The binder covers a patch of the target where a short strand, a hairpin loop and the C-terminal helix lie side by side. The target is an Activator of Hsp90 ATPase homologue 1/2-like C-terminal domain-containing protein from Wenxinia marina, and the binder is a 72-residue, three-helix miniprotein. All structures and binding outcomes here are computer predictions, not measurements.

Target: MITGTGGAGGHSENEISIAASPQKVFEALTTPDLALRWLPPPPMTCEMHAFDARPGGAIHYVLTMPPERADEAKTPAGDVCRGRFVEVEPPSRLVEVFTFDGDDPGLRGEMEVEITLEETTFGTRLRAVCRNIPPAIDPVANRHGWDHSLHQLRELVEG

Starting binder, the first lead: SMEEDLRRVFKKYLKAARKVARERKNEKLYDAHFERFEKFYEETKRRGENLSPEELDEEFFELFLRVLERFR

Predicted complex (target, then binder):
């Protein structure tokens, strides 16, 4: 028997083509001062507490809505994103895991994000695969959030 | 060389695609242009075609317009 908990983690995939080298894209994925610029979906801002891109390195940042749109926020204090880097393989592969705060059993577990970069003739093909998405998180919404962040990443590295 | 000309023309039309994608607030339009331009380059390379800079510009312009029509 396959249960929702045993194989239940949601899954999402994003792909994007970027007119920049894998090295430049990887730098933006792993440098805190760059990551804070592409992680928050507009109009949110990012407060970066930890982003140590090495195996076992901490991830901790907070995404907040600007004050004039505070009623659109999921929480008044912002969305807290905690996790760690698992694999850091410049310039082609990055694996992160995220955990979510709260008593909701549907938020338990570690969501895995695997990012791969393939060199192409004109730049980079980036693929982001999220696995074990907590049941309380809609995979479609998760994919849309990543789509927004990845578009910002592309604009940042393309200039 | 033709490869240098191809890269230059690719960048030219990719900038145009970026502008239209921003104006229409549609990043899928940018994605589609990127993909179509890459396919053209790969096909040209595979066939061993030798196109002048002017011929390359004309081909990319037509590809640019065709993608725009898909997103009307």
């Amino acid at each position: 028997m396959i249960t929702g908990t045993g194989g239940a983690g949601g899954h999402s995939e994003n792909e994007i083509s970027i007119a920049a080298s894998p090295q430049k894209v990887f730098e933006a994925l792993t440098t805190p001062d760059l990551a804070l610029r592409w992680l928050p979906p507009p109009p949110m801002t990012c407060e970066m507490h930890a982003f140590d891109a090495r195996p076992g390195g901490a991830i901790h940042y907070v995404l907040t809505m600007p004050p004039e749109r505070a009623d659109e926020a999921k929480t008044p204090a912002g969305d807290v994103c905690r996790g760690r880097f698992v694999e850091v393989e410049p310039p082609s592969r990055l694996v992160e895991v995220f955990t979510f705060d709260g008593d909701d059993p549907g938020l338990r577990g570690e969501m895995e994000v695997e990012i791969t970069l393939e060199e192409t003739t004109f730049g980079t093909r980036l693929r982001a695969v999220c696995r074990n998405i907590p049941p309380a998180i809609d995979p479609v919404a998760n994919r849309h959030g990543w789509d927004h962040s990845l578009h910002q990443l592309r604009e940042l590295v393309e200039g | 060389s033709m490869e240098e000309d191809l890269r230059r023309v690719f960048k030219k039309y990719l900038k145009a695609a970026r502008k239209v994608a921003r104006e229409r607030k549609n990043e899928k339009l940018y994605d589609a242009h990127f993909e179509r331009f890459e396919k053209f380059y790969e096909e040209t390379k595979r066939r061993g075609e030798n196109l002048s800079p002017e011929e390359l510009d004309e081909e990319f312009f037509e590809l640019f317009l065709r993608v725009l029509e898909r997103f009307r």

Every swap is in the binder, and each trial is made on the current lead and compared with it.

Problem 1. Explain what Phe10→Val/Glu27→Ser/Tyr41→Trp/Glu42→Leu does to predicted binding.

Solution. It greatly impairs predicted binding, leaving no reliable model of the complex. In the lead, Phe10 and Tyr41 rest against target Phe122, Glu27 pairs with target Arg154, and Glu42 grazes target Thr121. Both ends of the interface change, so blame cannot be assigned.

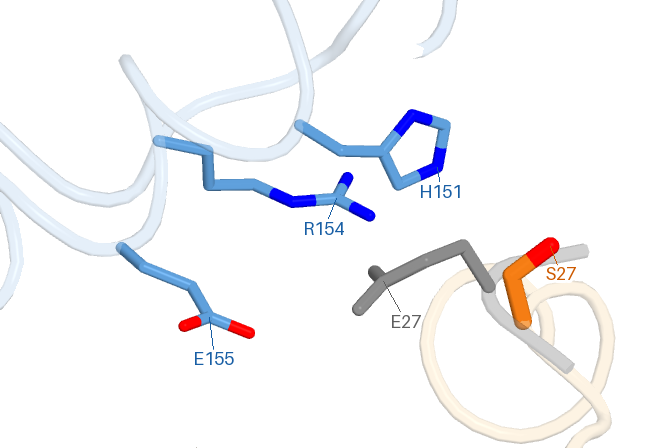
Glu27→Ser near target His151, Arg154 and Glu155, with the old side chain gray, the new one orange and target residues blue. Each close-up shows one of several predicted models, with close polar atoms joined by dashes; the text goes by what most predictions agree on, which may be fewer bonds.

Problem 2. Does Glu27→Leu/Glu38→Lys/Tyr41→His improve predicted affinity?

Solution. No, predicted affinity drops sharply, and the binder's placement becomes uncertain. Leucine cannot keep the salt bridge to target Arg154. Glu38 and Tyr41, on helix 2, both lay against target Phe122, and lysine at 38 may be repelled by nearby target Arg125.

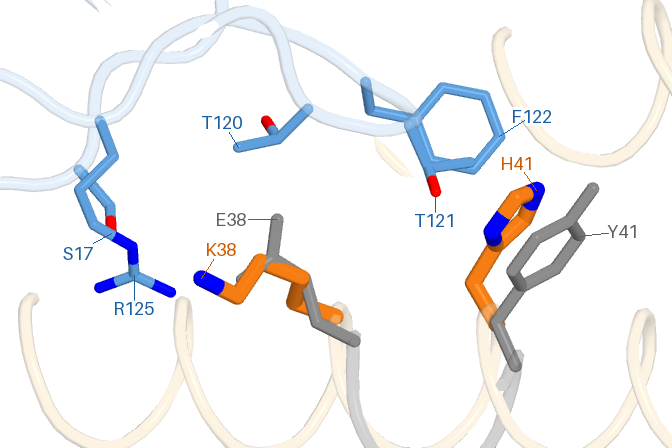
Glu38→Lys/Tyr41→His near target Thr121, Phe122 and Arg125.

Problem 3. Is the Leu14→Val/Glu38→Tyr/Tyr41→His variant predicted to bind more tightly than the current lead?

Solution. No, far less tightly in the model, which finds no dependable pose. Leu14 only brushed target Ala19, so disturbing the two neighbours of target Phe122 seems the likelier cause.

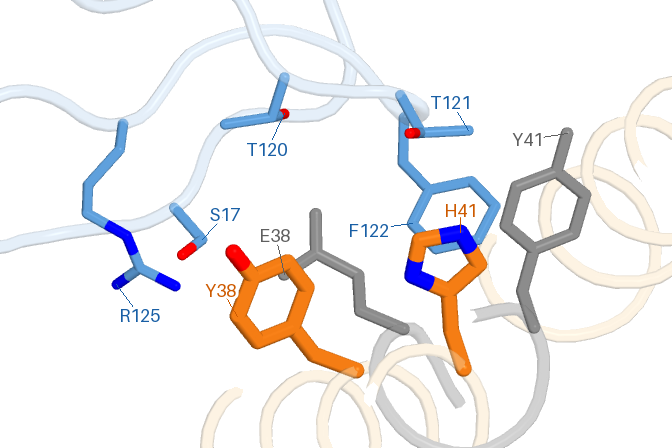
Glu38→Tyr/Tyr41→His near target Thr121, Phe122 and Arg125.

Problem 4. Comment on whether Phe10→Leu/Arg22→Met/Glu27→Lys favours or disfavours modelled binding.

Solution. It strongly disfavours modelled binding. Leu10 still meets target Phe122 and Lys27 still meets target His151, but two salt bridges vanish: binder 22 to target Glu155, and binder 27 to target Arg154. That loss may outweigh a new contact between binder Phe34 and target Phe122.

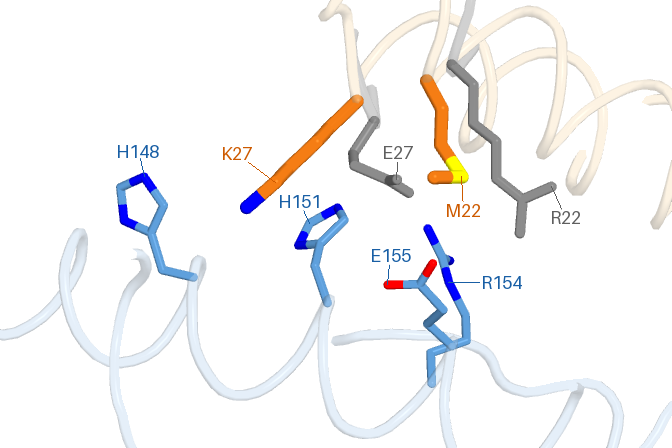
Glu27→Lys/Arg22→Met near target His151, Arg154 and Glu155.

Problem 5. Is predicted binding lost with Phe10→Leu/Asp31→Asn/Phe34→Arg?

Solution. Yes, predicted binding declines steeply, with no trustworthy docking. Phe34 covered target Ser17, Ile18 and Ala19, a stretch that probably suits a flat ring better than a flexible charge. Asparagine lacks the charge Asp31 offered target Arg154, and the ring at 10 beside target Phe122 is gone too.

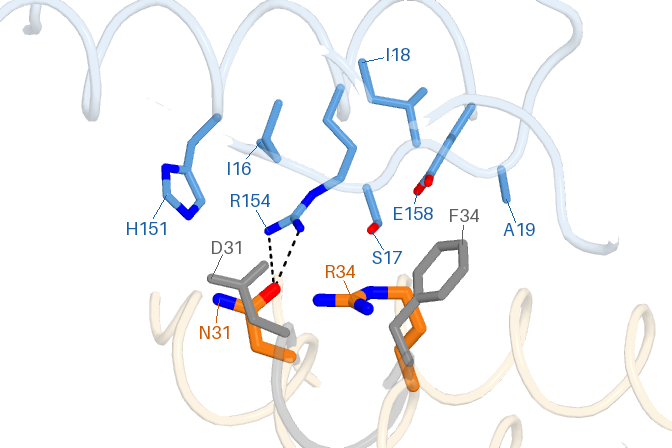
Phe34→Arg/Asp31→Asn near target Ser17, Ile18, Ala19 and Arg154.

Problem 6. Is predicted binding worse or better with Asp31→Asn/Tyr41→Met/Glu42→Ser?

Solution. Much worse, by prediction, and the arrangement is unresolved. The partner of target Arg154 is again neutralised, while a flexible chain replaces the ring against target Thr121 and Phe122. Glu42 had little contact to lose.

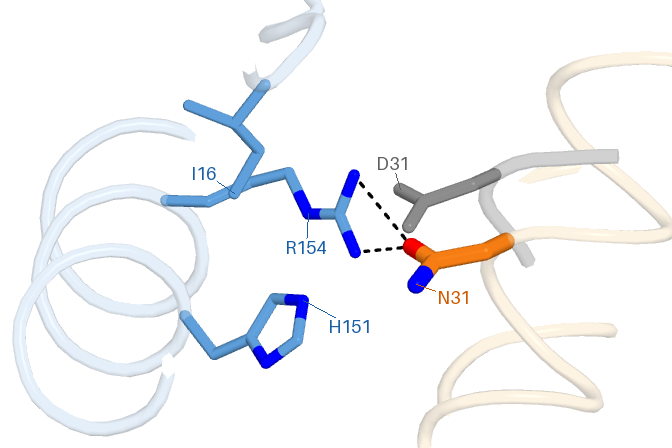
Asp31→Asn near target Ile16, His151 and Arg154.

Problem 7. Explain what Arg7→Thr/Phe10→Tyr/Arg22→Tyr/Glu38→Trp does to modelled binding.

Solution. It severely impairs modelled binding, and no convincing complex emerges. Arg7 hydrogen-bonded to the backbone of target Thr121, and Arg22 paired with target Glu155. Besides removing both, the swaps enlarge two side chains beside target Phe122, possibly crowding it.

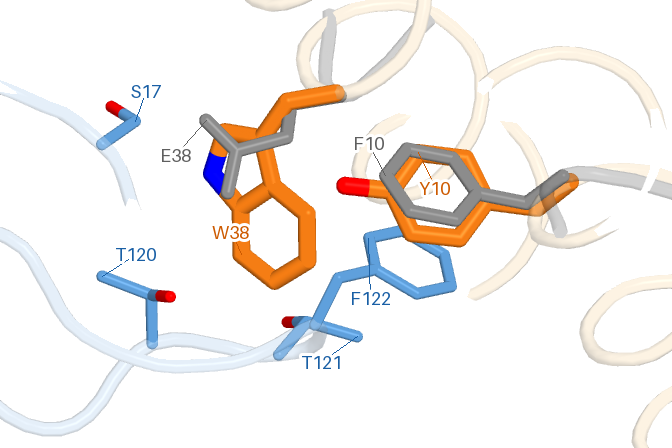
Glu38→Trp/Phe10→Tyr laid onto the earlier design's pose, near target Thr121 and Phe122.

Problem 8. Does Tyr30→Leu/Phe37→Ala/Tyr41→Leu improve predicted affinity?

Solution. Yes, predicted affinity improves, and this becomes the current lead. Leu30 stays against target Arg154 but gives up tyrosine's hydrogen bond to target Glu158. Leu41 keeps touching target Thr121 and Phe122. Ala37 meets Phe122, which the larger Phe37 did not steadily do, and binder Leu6 and Phe34 now reach it too. Together, the smaller side chains may let that target ring settle deeper between the helices.

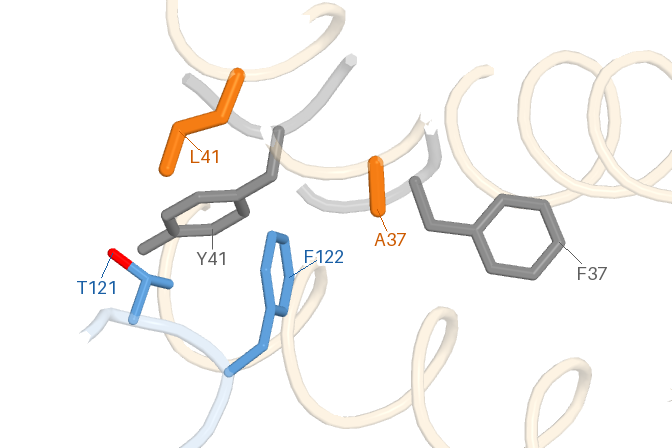
Tyr41→Leu/Phe37→Ala near target Thr121 and Phe122.

Problem 9. Is the Lys28→Tyr/His33→Val/Val67→Ile variant predicted to bind more tightly than the current lead?

Solution. Yes, more tightly in the model, so all three swaps carry forward. Lys28 had no lasting target contact, whereas Tyr28 lies against target Asp147 and His151 and hydrogen-bonds to the former. Binder Asp31 and Glu38 gain hydrogen bonds to target His151 and Ser17, respectively. Tyrosine plausibly helps by widening the interface, though positions 33 and 67, both clear of the target, could act through the fold.

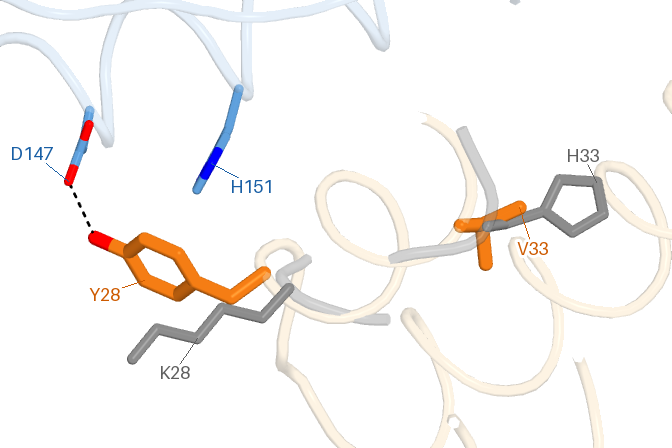
Lys28→Tyr/His33→Val near target Asp147 and His151.

Problem 10. Comment on whether Phe10→Ile/Glu27→Asn/Phe34→Asn/Leu41→Arg favours or disfavours predicted binding.

Solution. It heavily disfavours predicted binding, and the model cannot place the binder with assurance. Three nonpolar neighbours of target Phe122 change, two becoming polar or charged, which probably spoils its pocket. Position 27 also loses the charge that paired with target Arg154.

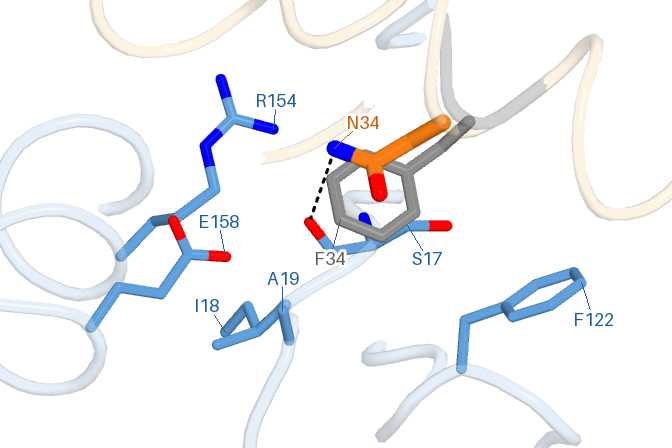
Phe34→Asn near target Ser17, Ile18, Ala19 and Phe122.

Problem 11. Is predicted binding lost with Glu27→Pro/Phe40→Leu/Glu42→Asp/Arg70→Glu?

Solution. No, predicted binding is gained, and this variant takes over as the current lead. Pro27 keeps the contact with target His151 and the backbone hydrogen bond to target Arg154. It drops the salt bridge, but also a like-charge encounter with target Glu155, and may steady the start of helix 2. The other swaps stay off the target, and their share is unknown. Elsewhere, binder Arg7 gains contact with target Thr121, while Glu38 loses its bond to target Ser17.

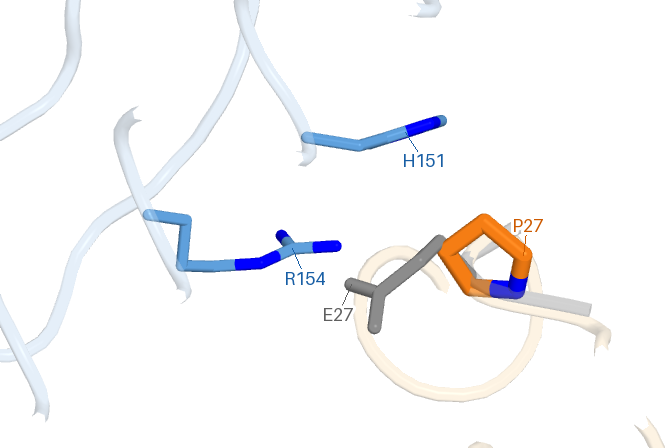
Glu27→Pro near target His151 and Arg154.

Problem 12. Is predicted binding worse or better with Arg22→Gln/Asp31→Leu/Glu38→Ile?

Solution. Far worse, as modelled, with no credible pose. The three original residues formed salt bridges with target Glu155, Arg154 and Arg125, respectively, and Asp31 also bonded to target His151. Neutral replacements probably leave those charges poorly partnered.

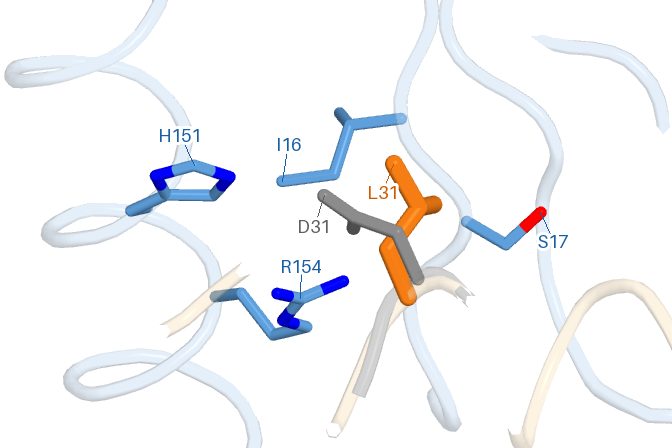
Asp31→Leu laid onto the earlier design's pose, near target His151 and Arg154.

Problem 13. Explain what Leu6→Phe/Phe10→Leu/Leu30→Tyr/Phe34→Tyr does to predicted binding.

Solution. It greatly impairs predicted binding. Positions 6, 10 and 34 still touch target Phe122, and binder Arg7 shifts its packing there from target Thr121. Tyr30 adds a hydrogen bond to target Glu158, and Tyr34 bonds to the backbone of target Ile18 and Phe122. These contacts do not explain the decline, but they show that added hydrogen bonds guarantee nothing.

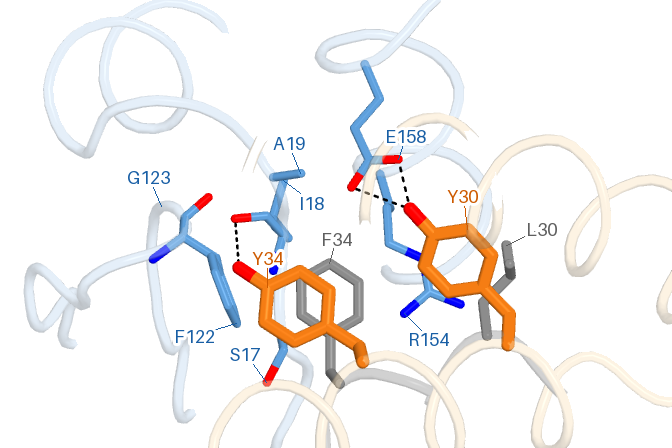
Phe34→Tyr/Leu30→Tyr near target Ile18, Phe122, Arg154 and Glu158.

Problem 14. Does Leu14→Met/Asp31→Thr/Glu38→Ile improve predicted affinity?

Solution. No, predicted affinity falls a long way. Position 14 remains marginal. Thr31 merely grazes target Arg154, losing the salt bridge and the bond to target His151. Ile38 still meets target Phe122 but cannot pair with target Arg125, so the missing acids are the likely cause.

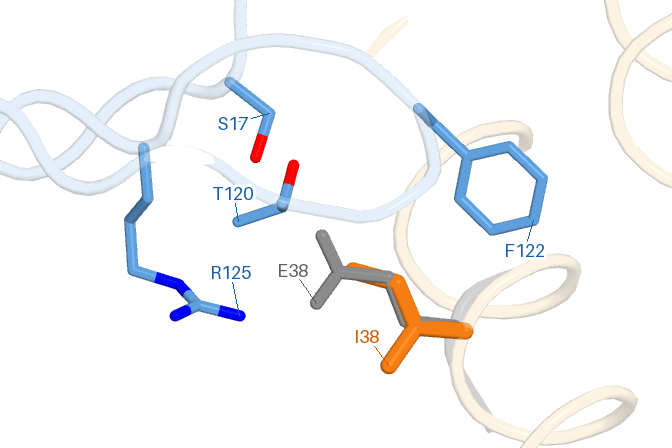
Glu38→Ile near target Phe122 and Arg125.

Problem 15. Is the Arg7→Phe/Lys11→Leu/Leu30→Tyr variant predicted to bind more tightly than the current lead?

Solution. No, it is expected to bind much less tightly. Phe7 trades the hydrogen bond to target Thr121 for contact with target Phe122, which binder Leu6 and Phe34 no longer touch. Leu11 stays clear of the target. Tyr30 reaches target Glu158, but Pro27 loses its bond to target Arg154, suggesting a less favourable seating overall.

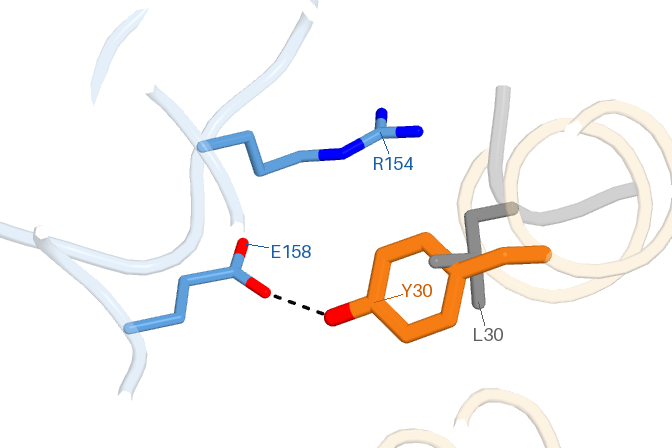
Leu30→Tyr near target Arg154 and Glu158.

Problem 16. Comment on whether Glu3→Arg/Leu6→Arg/Glu38→Asp favours or disfavours modelled binding.

Solution. It disfavours modelled binding. Arg3 bonds to the backbone of target Thr120, whereas Glu3 bonded to target Thr121. Arg6 only skims target Phe122, although binder Phe60 now meets it. Asp38 preserves both the Phe122 contact and the salt bridge to target Arg125, perhaps explaining why this decline is milder than the others.

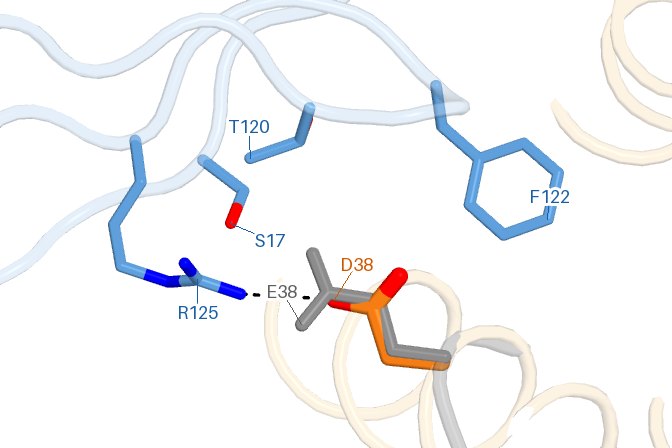
Glu38→Asp near target Phe122 and Arg125.

Problem 17. Is predicted binding lost with Asp31→Ser/Phe34→Tyr/Glu38→Arg/Leu41→Glu?

Solution. Yes, predicted binding declines greatly. Ser31 offers target Arg154 only a hydrogen bond, and Arg38 loses the salt bridge to target Arg125. Tyr34 bonds to target Ala19 and Glu158 but leaves target Phe122, while Glu41 bonds to target Thr121 and puts a charge beside that ring. The new bonds apparently cannot repay the lost charge pairs and nonpolar cover.

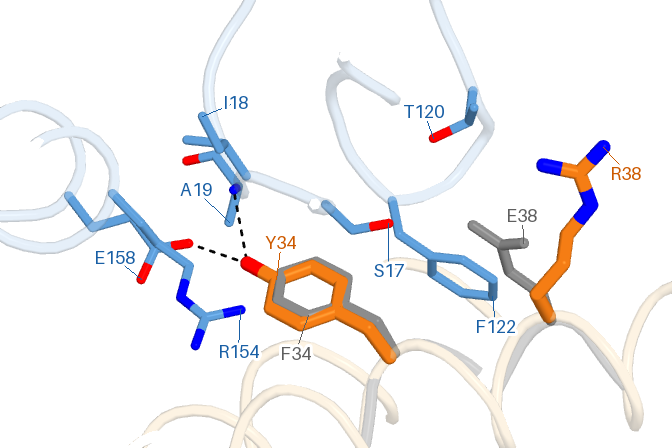
Phe34→Tyr/Glu38→Arg near target Ala19, Phe122 and Glu158.

Problem 18. Is predicted binding worse or better with Pro27→Gln/Phe34→Glu/Leu41→Tyr?

Solution. Much worse in the prediction, and the docking is doubtful. Glutamate replaces the ring spanning the target's strand and Phe122, probably a poor home for a charge. Bulk also returns beside that target ring at 41, and proline's rigidity beside target His151 is removed.

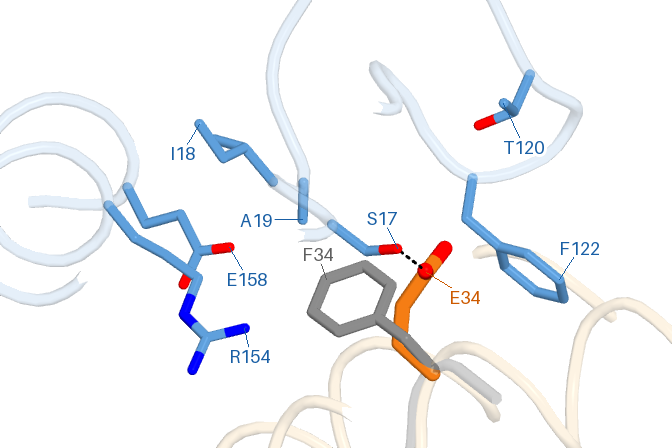
Phe34→Glu near target Ser17, Ile18, Ala19 and Phe122.

Problem 19. Explain what Leu14→Thr/Phe34→Ile/Glu38→Val does to predicted binding.

Solution. It badly impairs predicted binding, with no well-defined complex. Leu14 was peripheral, but isoleucine lacks the broad face Phe34 laid on the target's strand, and valine cannot pair with target Arg125. All three replacements are also beta-branched, which may weaken the helices.

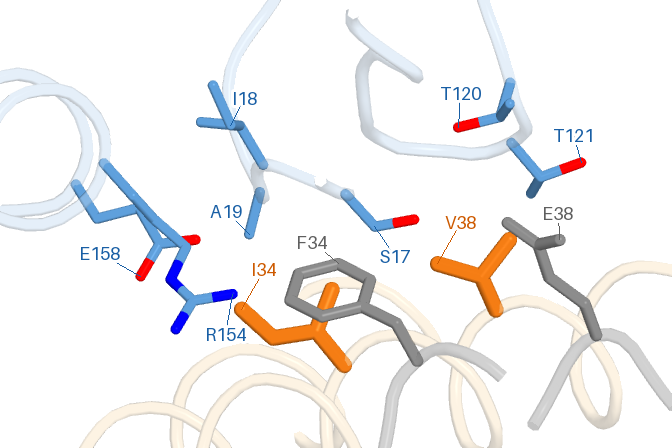
Phe34→Ile/Glu38→Val near target Ser17, Ile18 and Ala19.

The best design is the one from trial 11, which also carries the swaps of trials 8 and 9. It is predicted to bind far better than the starting binder, with a confidently modelled interface.

Final binder: SMEEDLRRVFKKYLKAARKVARERKNPYLLDAVFERAEKLLDETKRRGENLSPEELDEEFFELFLRILEEFR

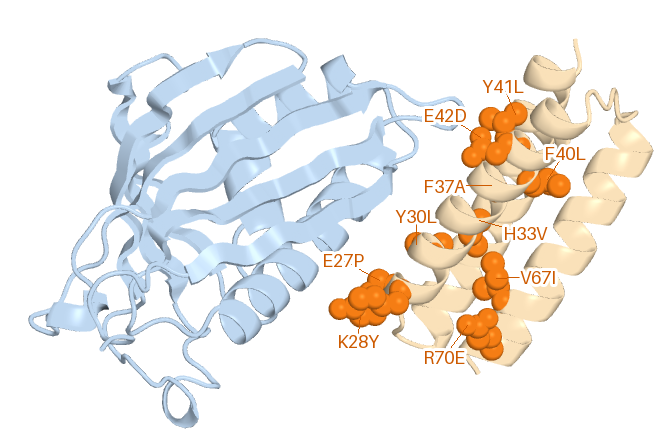
The whole final complex, with the target pale blue, the binder pale orange and the side chains that differ from the start as orange spheres.

Because swaps always came in groups, the preferences at single positions are inferences. The predictions favour a snug nonpolar pocket around target Phe122, built from binder Leu6, Phe10, Phe34, Ala37 and Leu41, with Phe34 also covering target Ser17 to Ala19. Binder Glu3 and Arg7 hold neighbouring target Thr121 through hydrogen bonds.

Around this pocket they favour complementary charges: acids at binder 31 and 38 for target Arg154 and Arg125, and arginines at binder 18 and 22 for target Glu158 and Glu155. Along the target's helix, the preferred design offers proline at 27 and tyrosine at 28 to the area around His151, and leucine at 30 to Arg154.

The predictions argue against replacing either phenylalanine at 10 or 34, even with tyrosine, removing the acid at 31 or 38, putting a charge at 6, 34 or 41, or trading close nonpolar fit for extra hydrogen bonds.